Client: An arginine on one strand of the target sits among several of my nanobody's side chains. The target is a bacterial hydrogenase formation chaperone of the HypC/HybG/HupF family.

Its sequence: MCLAIPGELVSIDASGVMPMGVVRFAGVSRTVCLACTPEARVGDYVVVHAGYAMAVVDAAAAQETLALLGQ

The starting nanobody: QVQLQESGGGLVQPGGSLRLSCAASGFTLKESYMSWVRQAPGEGREWVSDITSHGGFTFYADSVKGRFTIARDNVKNTLYLLMDSLKSDDTAVYYCARPGSKRSDMGDAYDHWGQGTQVTVSS

Predicted complex (target, then binder):
């Protein structure tokens, strides 16, 4: 189980063996592997664990999580 | 061609307010994750604020939280930073920037940014 903070996928690079993306959260950008979330697109919110995007989440769910953490 | 141009800087006294603007061309701001970044004299770049694509969420550095507000006007394709309760530590060149394909594990990575606008807070 992971308690994951959603971030926005700001870029995708599918040119290599593994699809990779950059996820942005509150001033921090992280490179993640997108192999588990092939449906993810730039502008989507994703949950990251151990260097992988594990799920694409809707904006309402992401907003609720981010608001709770920002308290 | 993507271009960003900041304006609205100036000299203000402590406690004062300013609104910075960032005119964007070559892309649609409402569909872009955007940032404000600042650089004080002799310092590295400091992240100030983010706004997500479509305007769902905003984030602020602890040093400006409660005093600054990031906003977007999709009609004018313009990003704003509303700065209240300005302090001398806020003196810097302010840039709007679009996060990009680079990692930021050693710092923030941005594909595009403007030429900056100077904000000076002095008594």

Consultant: That is target Arg24, numbering each chain sequentially rather than by an antibody scheme. Every structure and binding effect here is computed, not measured. Binder Asp50 forms a salt bridge with the arginine, Ser35 and Tyr110 hydrogen-bond to it, and Tyr33 and Pro99 lie against it.

Client: Which way does binding move for the nanobody mutant S101L/Y110R?

Consultant: Downward, by prediction. In CDR3, Ser101 only grazes target Ser11 and Val22, while Tyr110 rests on Arg24. The mutant has no reliable pose. Setting one arginine beside another may cause repulsion, but neither substitution is tested alone.

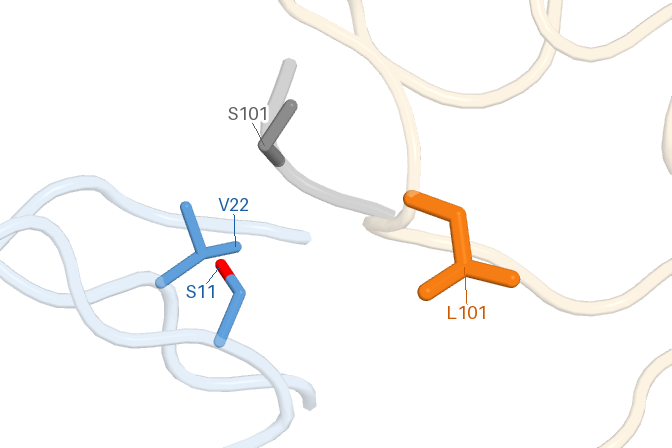
S101L beside target Ser11 and Val22, with the old side chain gray, the new one orange and target residues blue. In every panel, a dashed line is a polar contact in that particular model; only those that persist from model to model count as bonds in the text.

Client: Is it true that D108L binds less well than the start?

Consultant: No, it is predicted to bind about as well. Neither aspartate nor leucine keeps a lasting target contact at this CDR3 position, and the start remains the best design so far.

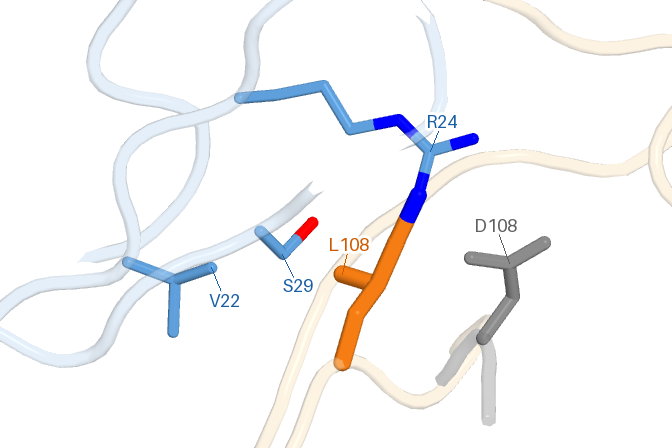
D108L with target Val22, Arg24 and Ser29.

Client: Up, down or flat after Y33R?

Consultant: Far down, in the model. The CDR1 tyrosine spreads its ring across target Glu8, Val10 and Arg24, and with arginine no convincing complex emerges. Losing that flat surface probably outweighs any attraction to Glu8.

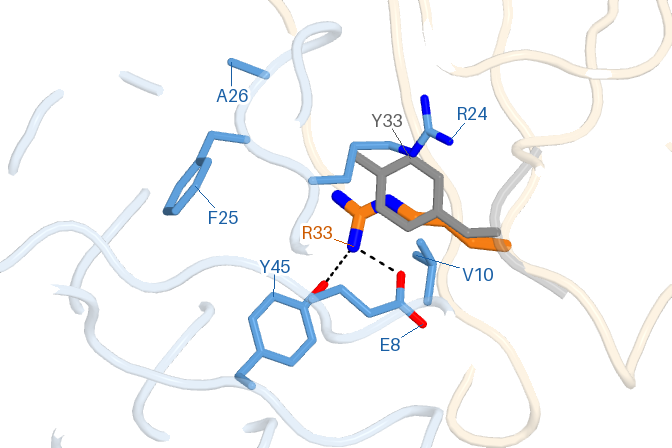
Y33R with target Glu8, Val10, Arg24 and their neighbours.

Client: Briefly, Y33K and binding?

Consultant: It severely impairs predicted binding. Lysine likewise leaves the pose uncertain, suggesting that a flexible, positively charged chain cannot replace the ring over target Val10 and Arg24.

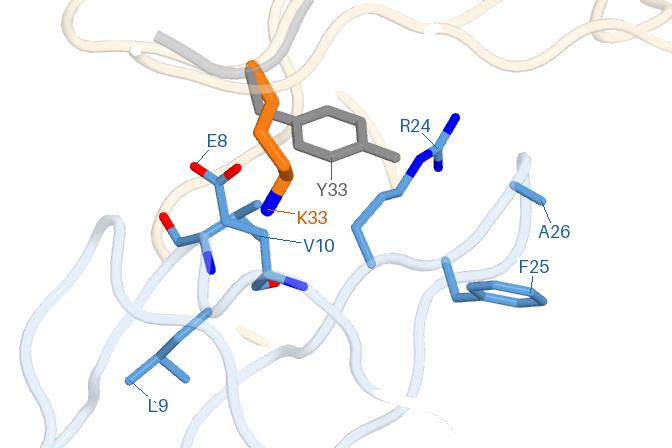
Y33K among target residues including Glu8, Val10 and Arg24.

Client: What direction does S53Y/F59V take?

Consultant: Computed binding deteriorates sharply. In CDR2, Ser53 hydrogen-bonds to target Glu8 through both backbone and side chain, and Phe59 sits against target Phe25, Ala26 and Leu66. The mutant cannot be placed with confidence. Tyrosine may crowd the first site, and valine may underfill the second.

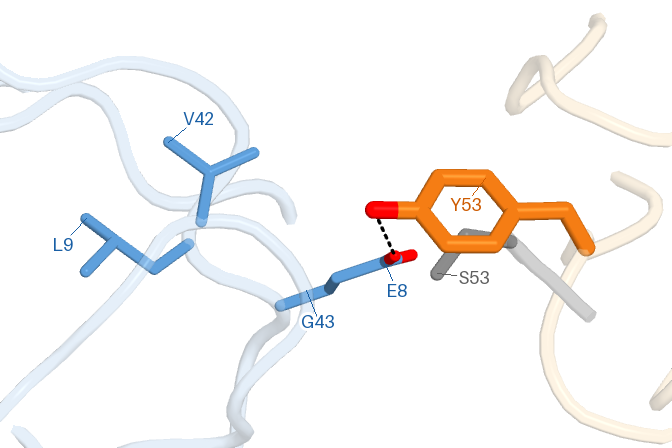
S53Y near target Glu8, Leu9, Val42 and Gly43.

Client: True or false: S53K/D105Y loses ground.

Consultant: True, it is expected to bind far less well. Asp105 in CDR3 has no stable contact to lose, whereas lysine removes the serine hydroxyl that bonds to target Glu8. Fit may matter more than opposite charge there, though a double mutant without a trustworthy pose cannot settle that.

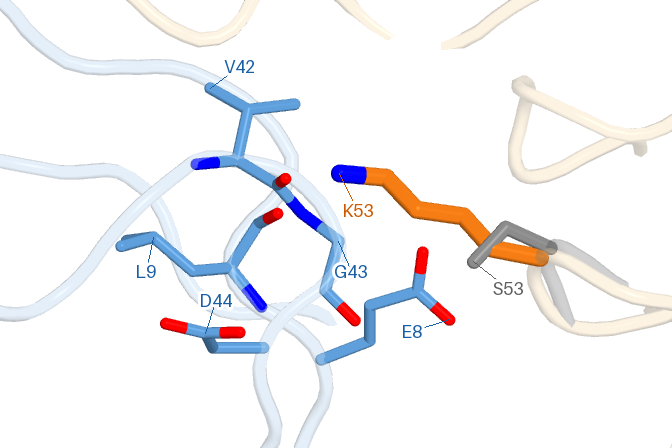
S53K near target Glu8, Gly43 and Asp44.

Client: Does S101G/R103T send binding up, down or nowhere?

Consultant: Up, by prediction, making this the best design so far. In CDR3, Gly101 forms a backbone hydrogen bond to target Ser11, and Thr103 a hydrogen bond to target Thr31, where the old residues only brushed the surface. Glycine's flexibility and threonine's shorter reach may let the loop settle closer. Meanwhile, binder Phe57 leaves target Leu66, and Phe59 leaves target Phe25. Both substitutions carry forward.

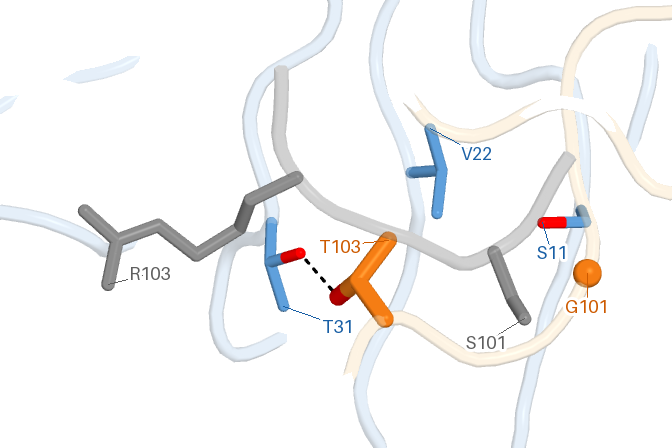
S101G/R103T with target Ser11, Val22 and Thr31.

Client: In short, what does F59W/Y110L do?

Consultant: It greatly impairs modelled binding. Trp59 keeps target Ala26 and Leu66 and adds Phe25 and Gln71, but Leu110 hardly reaches Arg24 and loses the tyrosine's hydrogen bond. Wider contact elsewhere apparently does not compensate, or the tryptophan may itself fit poorly.

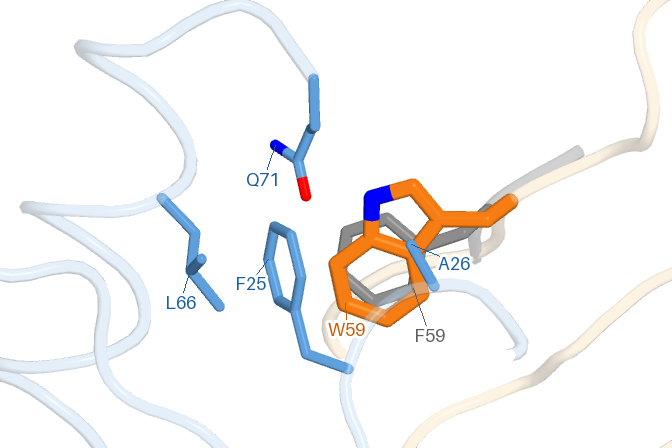
F59W with target Phe25, Ala26, Leu66 and Gln71.

Client: Which way for Y33D/F57Y?

Consultant: Steeply downward, as computed, with no dependable pose. Aspartate removes the ring covering target Val10 and Arg24 and would put negative charge near Glu8. The hydroxyl added to binder Phe57, which lies on the target's helical Gln63 and Ala67, could also contribute.

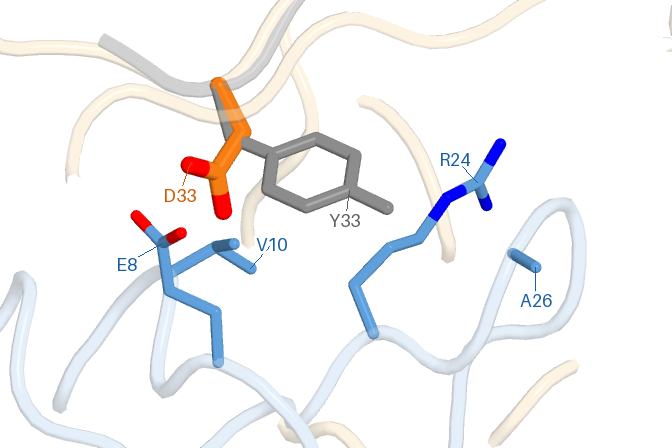
Y33D with target Glu8, Val10, Arg24 and Ala26.

Client: True or false: K30S/F57L falls short of the best design so far.

Consultant: False, it is predicted to bind better, and both substitutions stay. Position 30 in CDR1 holds no steady contact either way. In CDR2, Leu57 keeps target Gln63 and Ala67 and adds Leu66. A branched aliphatic chain may suit that helix, although its effect is not isolated.

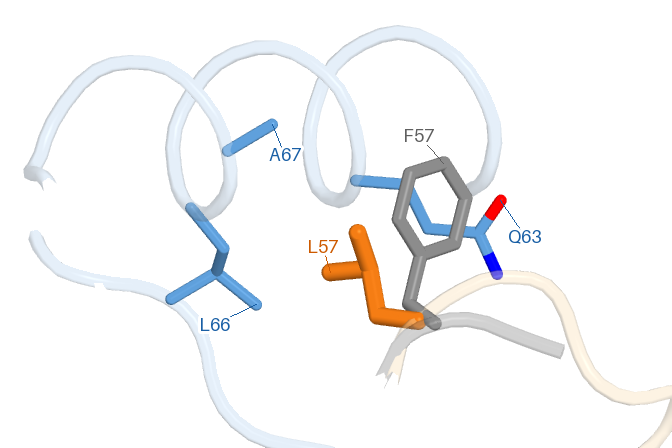
F57L against target Gln63, Leu66 and Ala67.

Client: Up, down or flat with Y33N/T52R?

Consultant: Far down, in the prediction, and the binder's placement is unresolved. Asparagine lacks Tyr33's broad face. Thr52 in CDR2 just skims target Glu8, Tyr45 and Gln63, and there may be too little room for arginine.

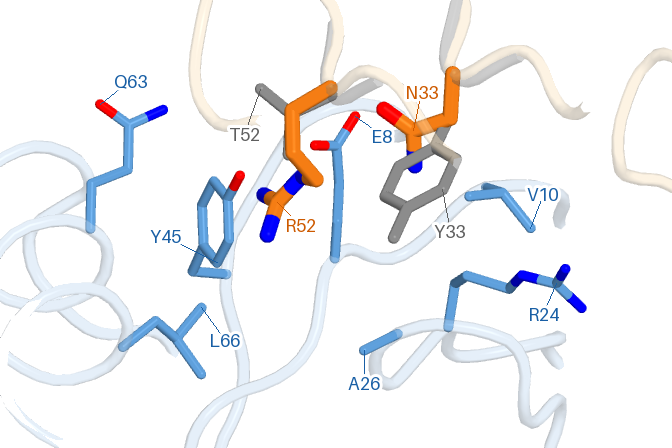
Y33N/T52R with target Glu8, Val10, Arg24, Tyr45 and Gln63.

Client: Briefly, L57F/T103E?

Consultant: It impairs computed binding. Phe57 meets the same helix residues as leucine, while Glu103 nearly loses the contact threonine makes with target Thr31. That hints at a preference for a compact residue at 103, without clearing phenylalanine.

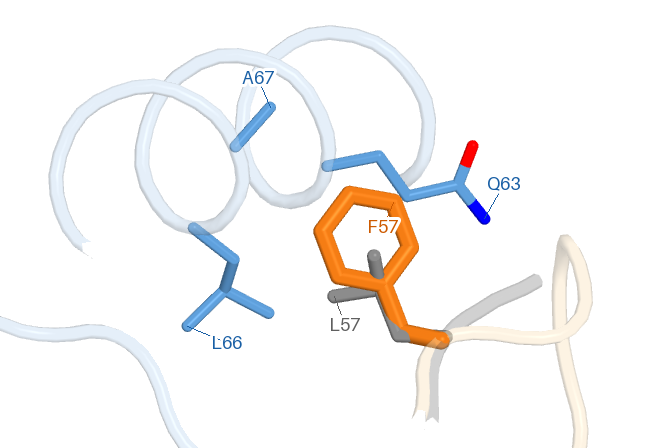
L57F against target Gln63, Leu66 and Ala67.

Client: In which direction does P99W move binding?

Consultant: Predicted binding deteriorates. Pro99 in CDR3 touches target Arg24, and tryptophan extends to Val10, Val22 and Ser29 as well. However, binder Ser35 loses its hydrogen bond to Arg24, Asp50 its bond to the target's Gly27 backbone, and framework Trp47 its contact with target Ala26. The bulky ring seems to dislodge its neighbours.

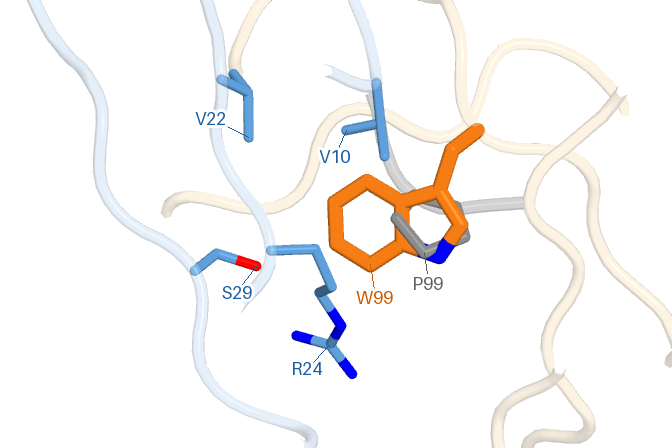
P99W with target Val10, Val22, Arg24 and Ser29.

Client: Is it true that D50G/L57K weakens binding?

Consultant: Yes, drastically in the model, which finds no secure pose. Glycine deletes the CDR2 carboxylate that pairs with target Arg24 and bonds to Gly27, while lysine brings charge toward the nonpolar Leu66 and Ala67. Either could be costly.

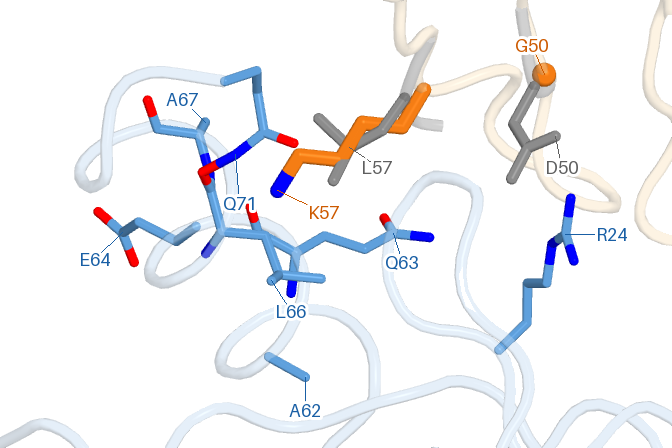
D50G/L57K with target Arg24, Gln63, Leu66 and Ala67.

Client: Higher, lower or level after F59Q/G107L?

Consultant: Much lower, by prediction, with no clear docking. Polar glutamine replaces the ring on target Ala26 and Leu66. Leucine adds bulk where CDR3's Gly107 passes close to target Ser29, and might also strain the loop.

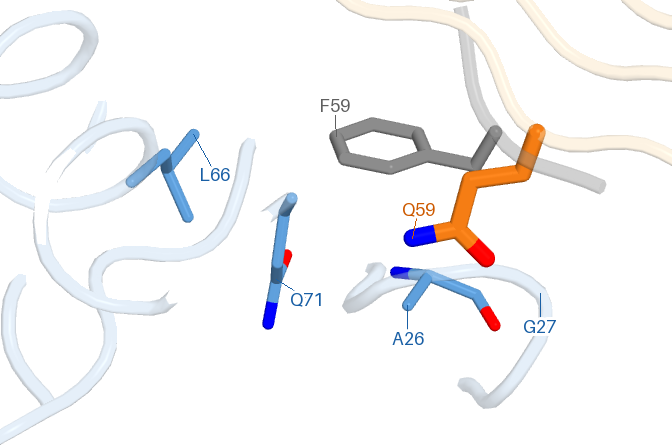
F59Q with target Ala26, Gly27, Leu66 and Gln71.

Client: And the short answer for G56Q/Y110G?

Consultant: It badly impairs expected binding. Gln56 in CDR2 firms up a faint contact with target Gln63, but Gly110 lets go of Arg24 and the binder shifts. Tyr33 gains a bond to the target's Ala26 backbone, Phe59 reaches target Phe25, the bond to target Ser11 passes from Gly101 to Gly100, and Thr103 leaves target Thr31. Tyr110 plausibly helps hold the binder in register.

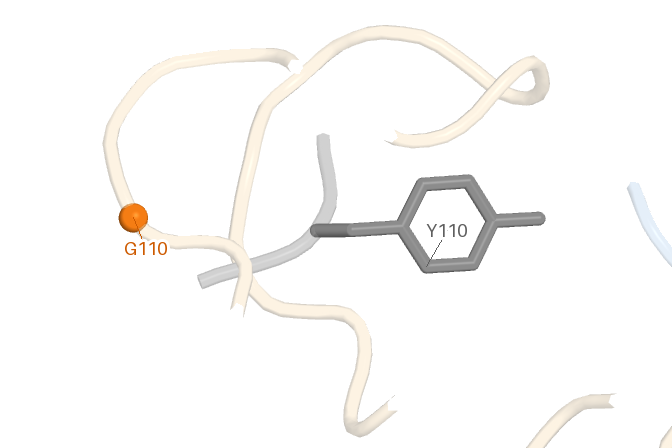
Y110G, with no target residue near enough to draw.

Client: What direction for G55V?

Consultant: Upward: modelled binding improves, and this becomes the best design so far. Glycine makes no persistent contact, whereas valine gives CDR2 a side chain to rest on target Gln63, which likely explains the gain. Binder Phe59 also picks up target Gly70, while Leu57 slips off target Leu66.

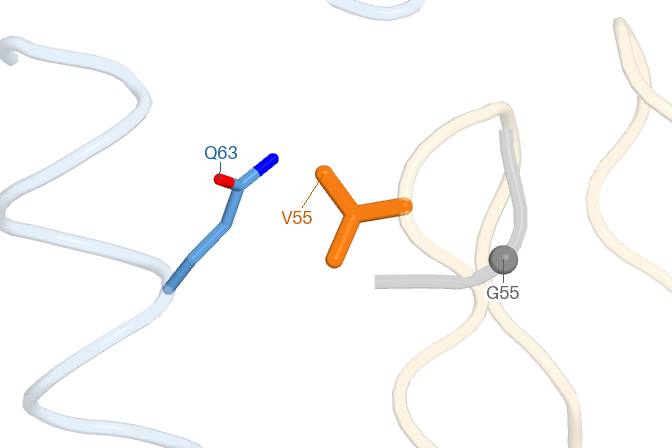
G55V beside target Gln63.

Client: True or false: Y33F/F59P no longer binds as well.

Consultant: True, by a wide predicted margin. Phe33 retains target Glu8, Val10 and Arg24, while Pro59 keeps Ala26 but loses Gly70. Binder Val55 trades packing on target Gln63 for a backbone hydrogen bond, and Leu57 regains target Leu66. Proline's small size and rigid backbone are plausible causes, but the missing hydroxyl at 33 may matter too.

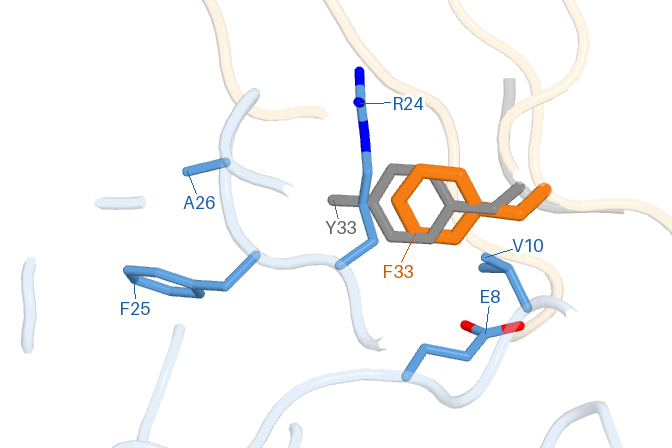
Y33F with target Glu8, Val10, Arg24, Phe25 and Ala26.

Client: Up, down or flat for S35K/T103Y?

Consultant: Far down, as computed, without a credible pose. Lysine replaces CDR1's small hydrogen-bonding partner for target Arg24 with a like charge. Tyrosine may be too large where Thr103 nestles against target Val22 and Thr31.

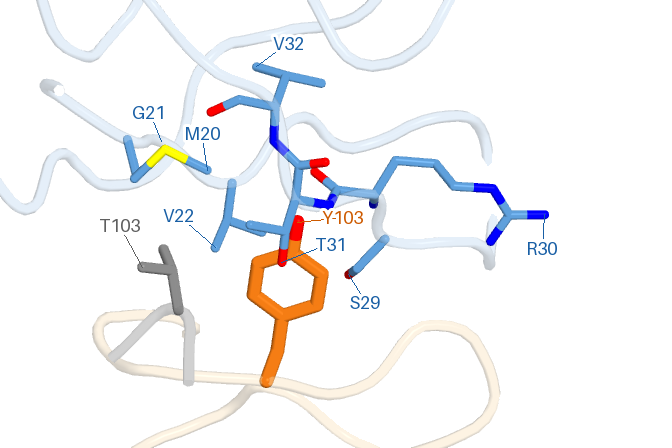
T103Y among target residues including Val22, Ser29 and Thr31.

Client: Which design ranks highest overall?

Consultant: The one carrying K30S/G55V/F57L/S101G/R103T, with a confidently modelled interface and far better predicted binding than the start.

Its sequence: QVQLQESGGGLVQPGGSLRLSCAASGFTLSESYMSWVRQAPGEGREWVSDITSHVGLTFYADSVKGRFTIARDNVKNTLYLLMDSLKSDDTAVYYCARPGGKTSDMGDAYDHWGQGTQVTVSS

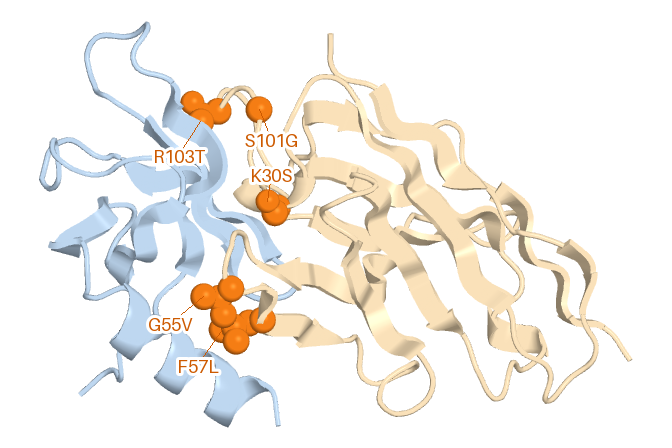
The whole final complex, with the target pale blue, the binder pale orange and side chains that differ from the start as orange spheres.

Client: So what does this target want from a binder?

Consultant: The predictions favor surrounding target Arg24 with an acid at binder position 50, a small hydroxyl at 35, tyrosines at 33 and 110, and a compact proline at 99. Along the target's strands they favor small partners: Ser53 for Glu8, Gly101 for Ser11, and Thr103 for Val22 and Thr31. Aromatic Trp47 and Phe59 cover the target loop at Ala26, while modest aliphatic chains at 55 and 57 meet its helix at Gln63.

They disfavor positive charge near Arg24, removing the rings at 33, 59 or 110, and adding bulk at 53, 99 or 103. The evidence is most direct at 33, 55 and 99, where substitutions appear alone; the rest is inferred from paired substitutions and modelled contacts.